Designing a minibinder against a Vibrio antitoxin domain

An isoleucine ends the target chain, offering a greasy side chain right beside the backbone's terminus. The target is the antitoxin Xre/MbcA/ParS-like toxin-binding domain-containing protein of Vibrio ishigakensis, and the binder is an 85-residue miniprotein.

Target sequence: MQSQLDKSIQILSTWGANASQVEAILTSEFIQSELETRTKHIIAIQECLELLFSEQKRRVEFMAKKNKSALFPTKKPLEIISSGSLHDLEEVHAKVRSMVCI

Starting binder: MSLFEQLESIVKRIGRATGEERVRLMEERVRKLRELMEDIERHPENYGLPDVEEMLRFLDRKEELRSKELEREKRRDARGEPPNQ

All structures and outcomes here are computed, not measured. Each design mutates the best design so far and is compared with it.

1. Problem: What is the expected outcome of Leu7→Phe with Gly48→Leu? Solution: Predicted binding falls sharply. Leu7, in the binder's first helix, rests against target Ile102, while the loop residue Gly48 forms a backbone hydrogen bond with target Lys68. The mutant has no reliable pose. Either added bulk could be responsible.

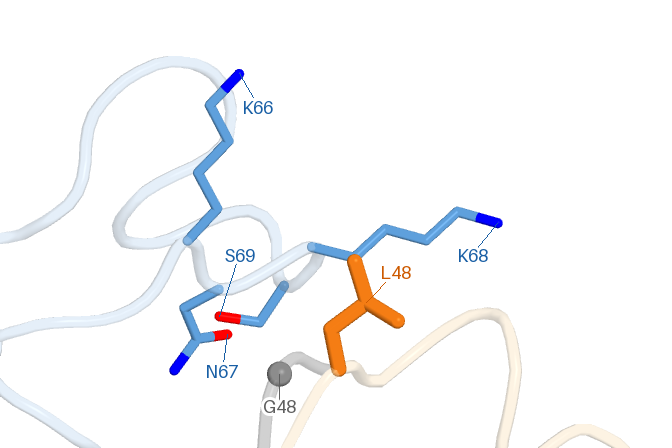
Gly48→Leu near target Lys66, Asn67, Lys68 and Ser69, with the old side chain gray, the new one orange and target residues blue. Dashes in these pictures mark polar contacts in a single prediction; the discussion ignores those that don't recur across predictions.

2. Problem: Identify the impact of Leu36→Ile. Solution: Modelled binding strength decreases greatly. Leu36, in the second helix, only grazes target Ile102, yet the mutant cannot be placed with confidence. So faint a contact does not explain this; branching nearer the backbone may disturb the binder's own packing.

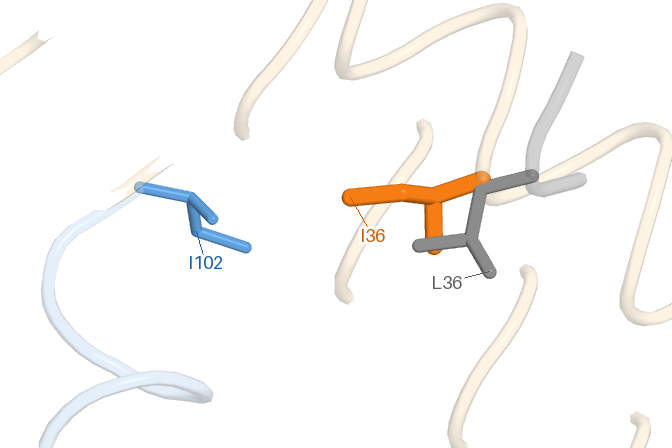
Leu36→Ile beside target Ile102.

3. Problem: Does Tyr47→Glu compromise binding? Solution: Yes, severely, by prediction. The binder's loop tyrosine lies against target Ala70, and with glutamate no dependable pose emerges. A charged group is probably a poor substitute for a ring against this small nonpolar residue.

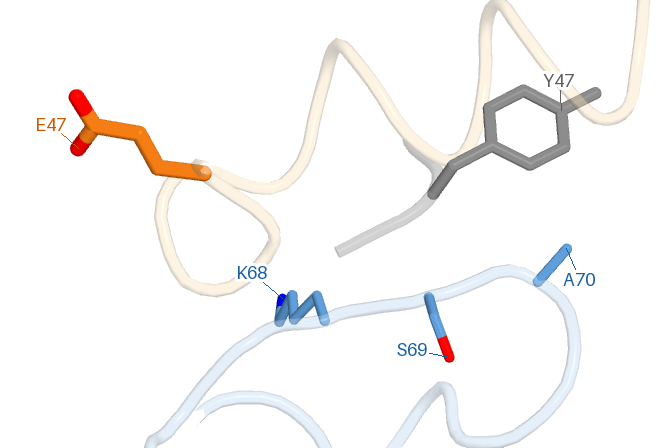
Tyr47→Glu, laid onto the earlier pose, near target Lys68, Ser69 and Ala70.

4. Problem: Would you expect Ser2→Asn to loosen the binder's hold? Solution: No, the computed hold tightens. Serine, near the binder's N-terminus, just brushes target Ala70. Asparagine packs against it and hydrogen-bonds to its backbone, presumably thanks to its longer reach. Asn2 is carried forward.

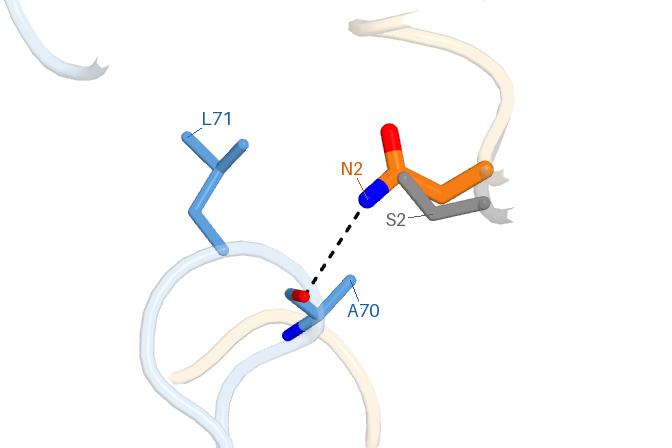
Ser2→Asn beside target Ala70 and Leu71.

5. Problem: Should Tyr47→Phe be avoided? Solution: Yes, predicted binding drops. In this background, both rings only skim target Lys68, Ser69 and Ala70. The hydroxyl seems to matter, although the contacts do not show why.

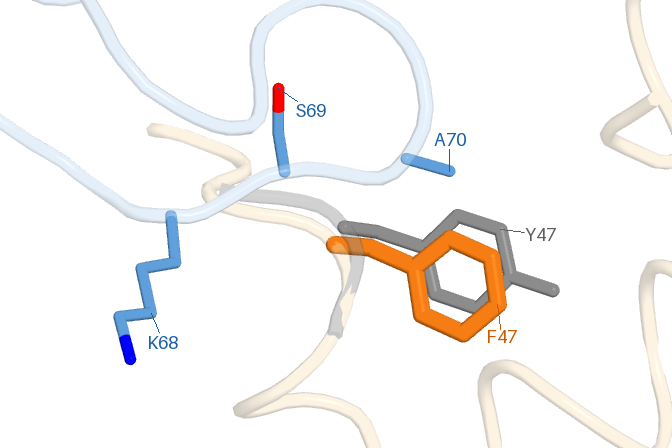
Tyr47→Phe alongside target Lys68, Ser69 and Ala70.

6. Problem: What happens on introducing Lys62→Glu? Solution: Expected binding decreases steeply. Lys62, in the third helix, hydrogen-bonds to the backbone of target Val100 and packs against Ile102. Glutamate keeps only the packing. Binder Asn2 and Arg66 also lose backbone bonds to target Ala70 and Cys101, respectively. Glutamate cannot donate to a carbonyl, and the target's terminal carboxylate may repel it.

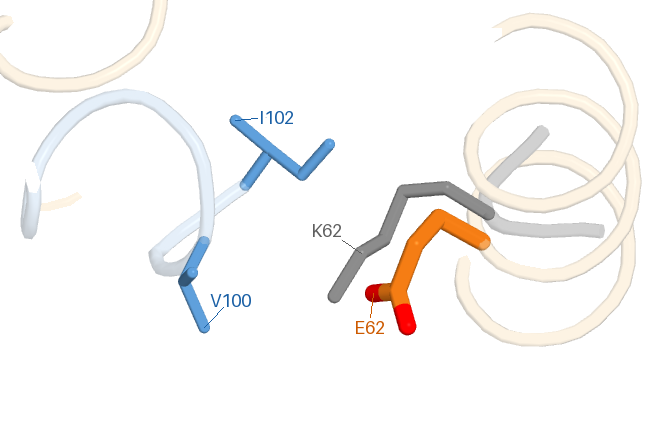
Lys62→Glu near target Val100 and Ile102.

7. Problem: What is the expected outcome of Leu7→Asn with Glu8→Leu? Solution: Probably diminished binding. Both first-helix positions keep their partners, target Ile102 and Ser98 respectively. A polar amide may suit isoleucine poorly, or leucine may fit awkwardly beside serine; the pair cannot separate these possibilities.

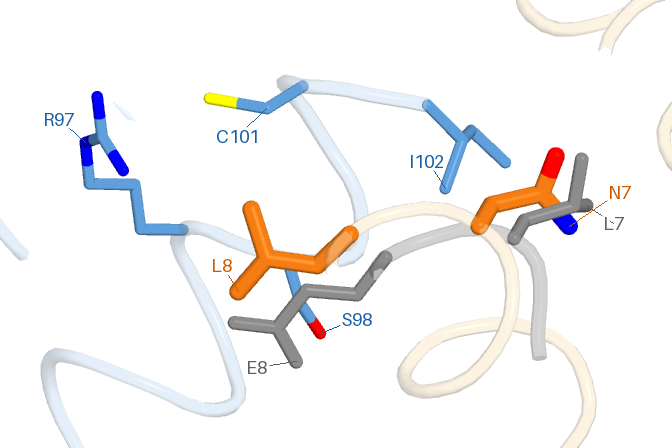
Leu7→Asn and Glu8→Leu facing target Arg97, Ser98, Cys101 and Ile102.

8. Problem: Identify the impact of Asp51→Glu. Solution: Predicted binding strength decreases. Either acid at this loop position forms a salt bridge with target Arg58. Glutamate adds packing there, and new contacts appear elsewhere, so the contacts leave the decline unexplained. Perhaps the shorter side chain holds the loop more steadily.

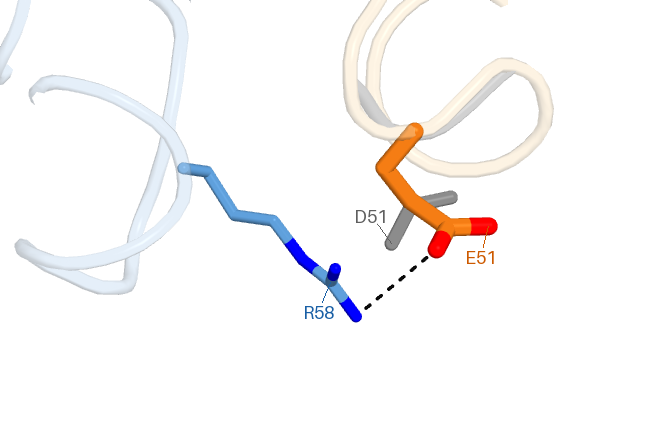
Asp51→Glu beside target Arg58.

9. Problem: Does Glu5→Asp compromise binding? Solution: It doesn't; modelled binding strengthens. Glutamate at this first-helix position has no lasting partner, whereas aspartate forms a salt bridge with target Lys95. Binder Phe58 also gains packing against target Val100. The shorter acid may position its charge better. Asp5 is kept.

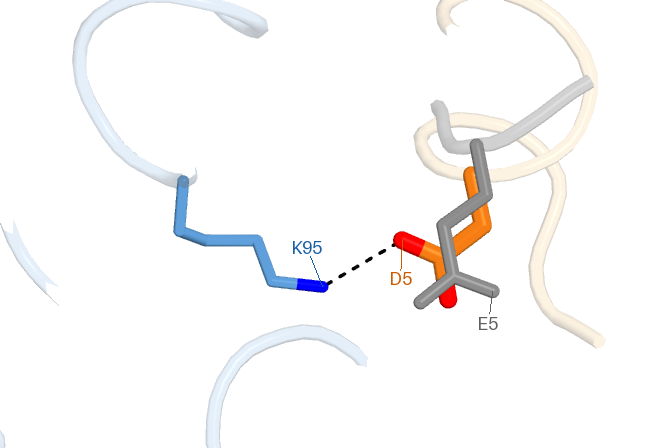
Glu5→Asp beside target Lys95.

10. Problem: Would you expect Asn84→Pro to loosen the hold? Solution: No, the predicted hold is about the same. Neither residue in the binder's tail steadily touches the target. Binder Asp5 loses its salt bridge and Phe58 its contact with target Val100, suggesting that neither interaction is decisive alone. The mutation is not retained.

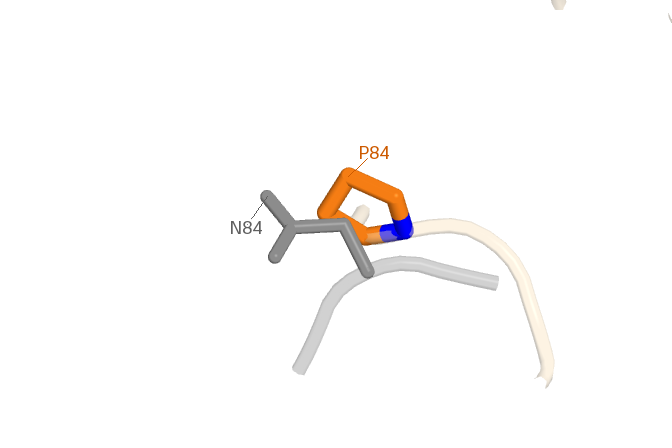
Asn84→Pro, with no target residue close enough to draw.

11. Problem: Should Glu8→Ala with Asn46→Arg be avoided? Solution: No, the pair boosts computed binding. Glu8 packs against target Ser98, while alanine only brushes Ser98 and Ile102. In the loop, Arg46 preserves the backbone hydrogen bond to target Ala70, and neighboring Tyr47 now packs against target Ala70 and Leu71. The binder may sit more snugly, but neither mutation can be credited alone. Both are carried forward.

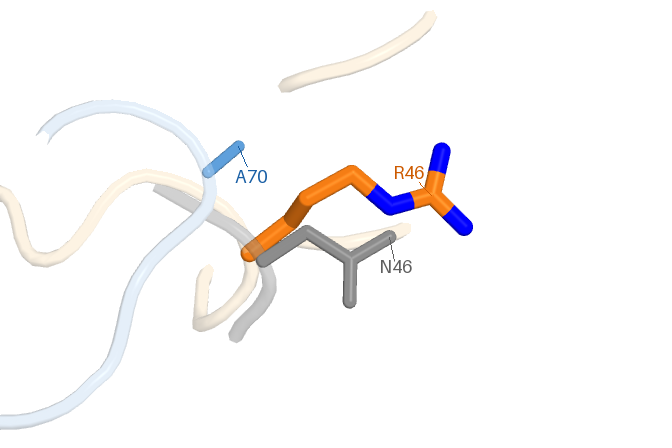
Asn46→Arg beside target Ala70.

12. Problem: What happens on introducing Leu7→Pro with Glu54→Asp? Solution: Predicted binding decreases drastically. Pro7 still touches target Ile102, and Asp54, in the third helix, retains packing with target Phe53 and hydrogen bonds to Ser54. However, binder Asn2 loses its hydrogen bond, Asp5 its salt bridge and Tyr47 its packing with target Ala70. Proline may distort the first helix, though the shortened acid could also contribute.

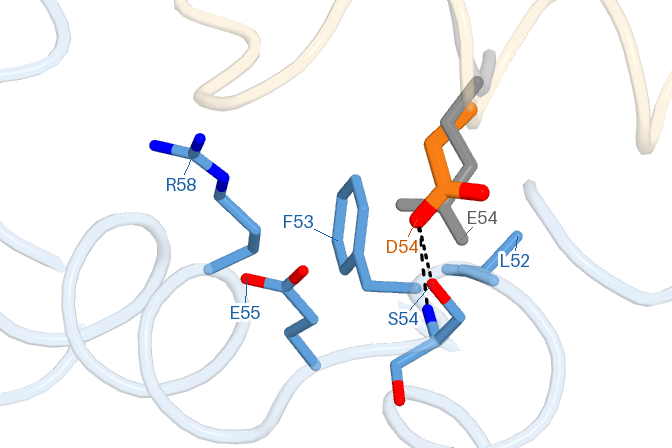
Glu54→Asp among target Leu52, Phe53, Ser54, Glu55 and Arg58.

13. Problem: What is the expected outcome of Leu33→Trp with Arg46→Ile? Solution: Probably much weaker binding. Leu33, in the second helix, packs against target Ile102, and Arg46 bonds backbone to backbone with target Ala70. The mutant's placement is uncertain. Tryptophan could crowd the interface, or isoleucine could reshape the loop.

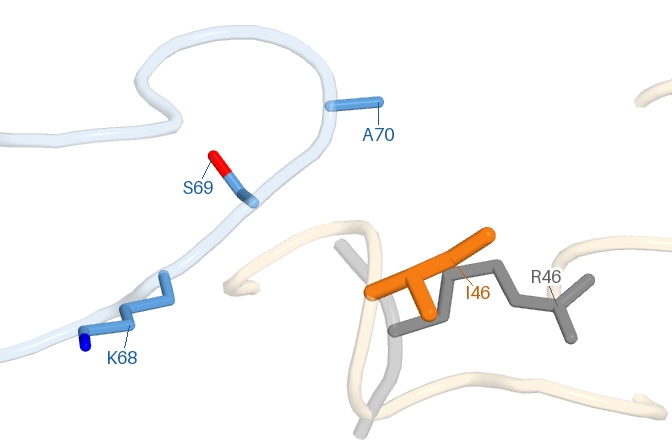
Arg46→Ile near target Lys68, Ser69 and Ala70.

14. Problem: Identify the impact of Ala8→Leu. Solution: Modelled binding strength decreases greatly. Leucine packs against target Ser98, which alanine only grazes, but binder Asp5 loses target Lys95 and Tyr47 loses target Leu71. The extra bulk may wedge the first helix away, which would also fit design 7.

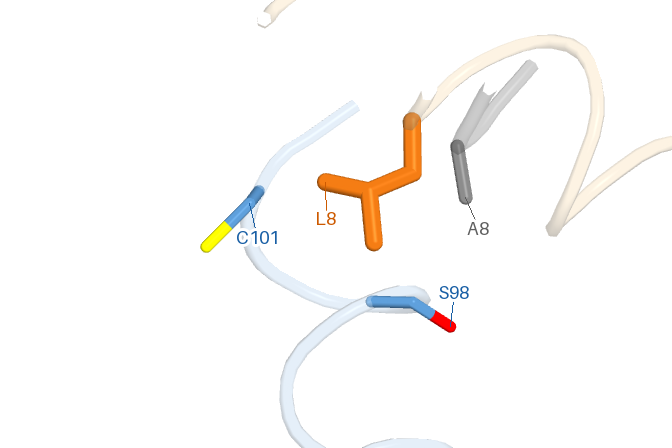
Ala8→Leu facing target Ser98 and Cys101.

15. Problem: Does Leu49→Asp compromise binding? Solution: Yes, the predicted loss is large. This loop leucine lightly touches target Lys66 and Leu71, whereas aspartate finds no steady partner, even with that lysine nearby. Binder Pro50 loses target Phe53, Tyr47 loses target Leu71, and the Asp5 salt bridge disappears. Leucine's nonpolar bulk probably helps organize the loop.

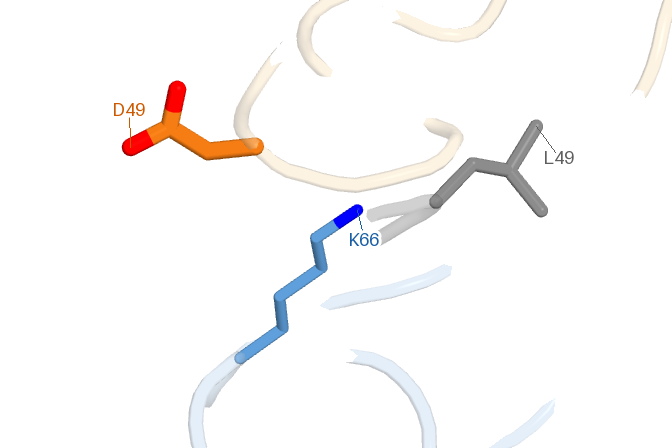
Leu49→Asp near target Lys66, with the old binder laid onto the new pose.

16. Problem: Would you expect Asn2→His with Pro50→Gly to loosen the hold? Solution: Yes, the computed hold loosens greatly. Histidine preserves both of asparagine's interactions with target Ala70. The loop proline nestles among target Phe53, Arg58, Glu61 and Phe62, but glycine merely brushes Glu61. Binder Glu54 also comes close to the like-charged target Glu55. Losing proline's ring and rigidity is the likelier cause, though neither mutation is tested alone.

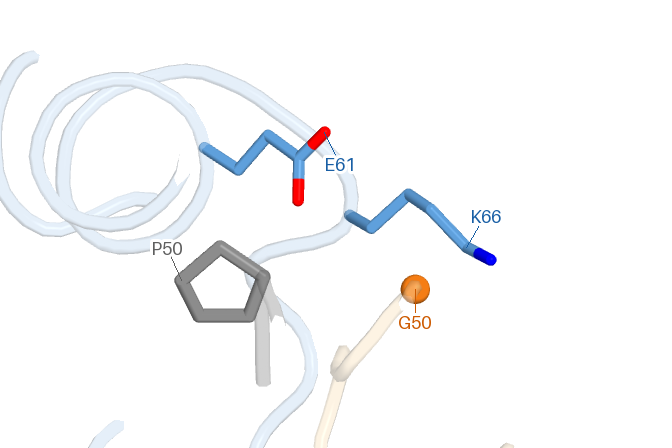
Pro50→Gly near target Glu61 and Lys66, with the old binder laid onto the new pose.

The best design overall is design 11, which carries Ser2→Asn, Glu5→Asp, Glu8→Ala and Asn46→Arg. Its interface is confidently modelled, and it is predicted to bind far better than the starting binder.

Final binder: MNLFDQLASIVKRIGRATGEERVRLMEERVRKLRELMEDIERHPERYGLPDVEEMLRFLDRKEELRSKELEREKRRDARGEPPNQ

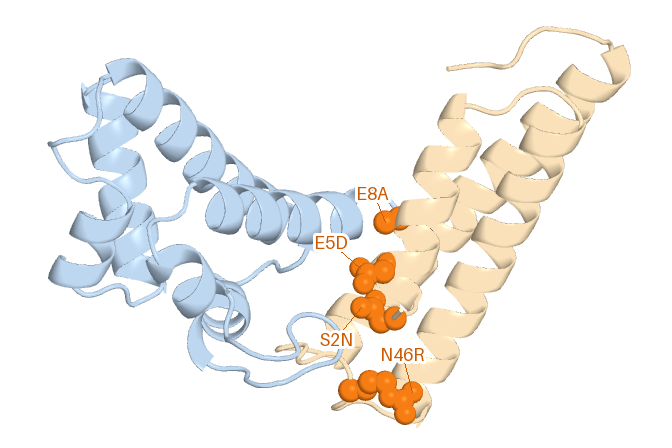
The final complex, with the target pale blue, the binder pale orange and side chains that differ from the start as orange spheres.

What does this target want? At its C-terminal end, the predictions favor nonpolar cover for Ile102, supplied by binder Phe4, Leu7 and Leu33, with Lys62 and Arg66 donating hydrogen bonds to the nearby target backbone. Around target Leu52 and Phe53, they favor packing from binder Pro50, Met55 and Phe58, with Glu54 hydrogen-bonding to target Ser54. Short acids at binder positions 5 and 51 suit target Lys95 and Arg58. Target Ala70 is best met by binder Asn2, the backbone of residue 46 and a tyrosine at 47.

The predictions also favor a small side chain at binder position 8 and leucines at 36 and 49. They argue against acids at 47, 49 and 62, and against leucine at 8. Replacing Leu7, Leu33, Gly48 or Pro50 looks risky too, although that evidence comes only from paired mutations.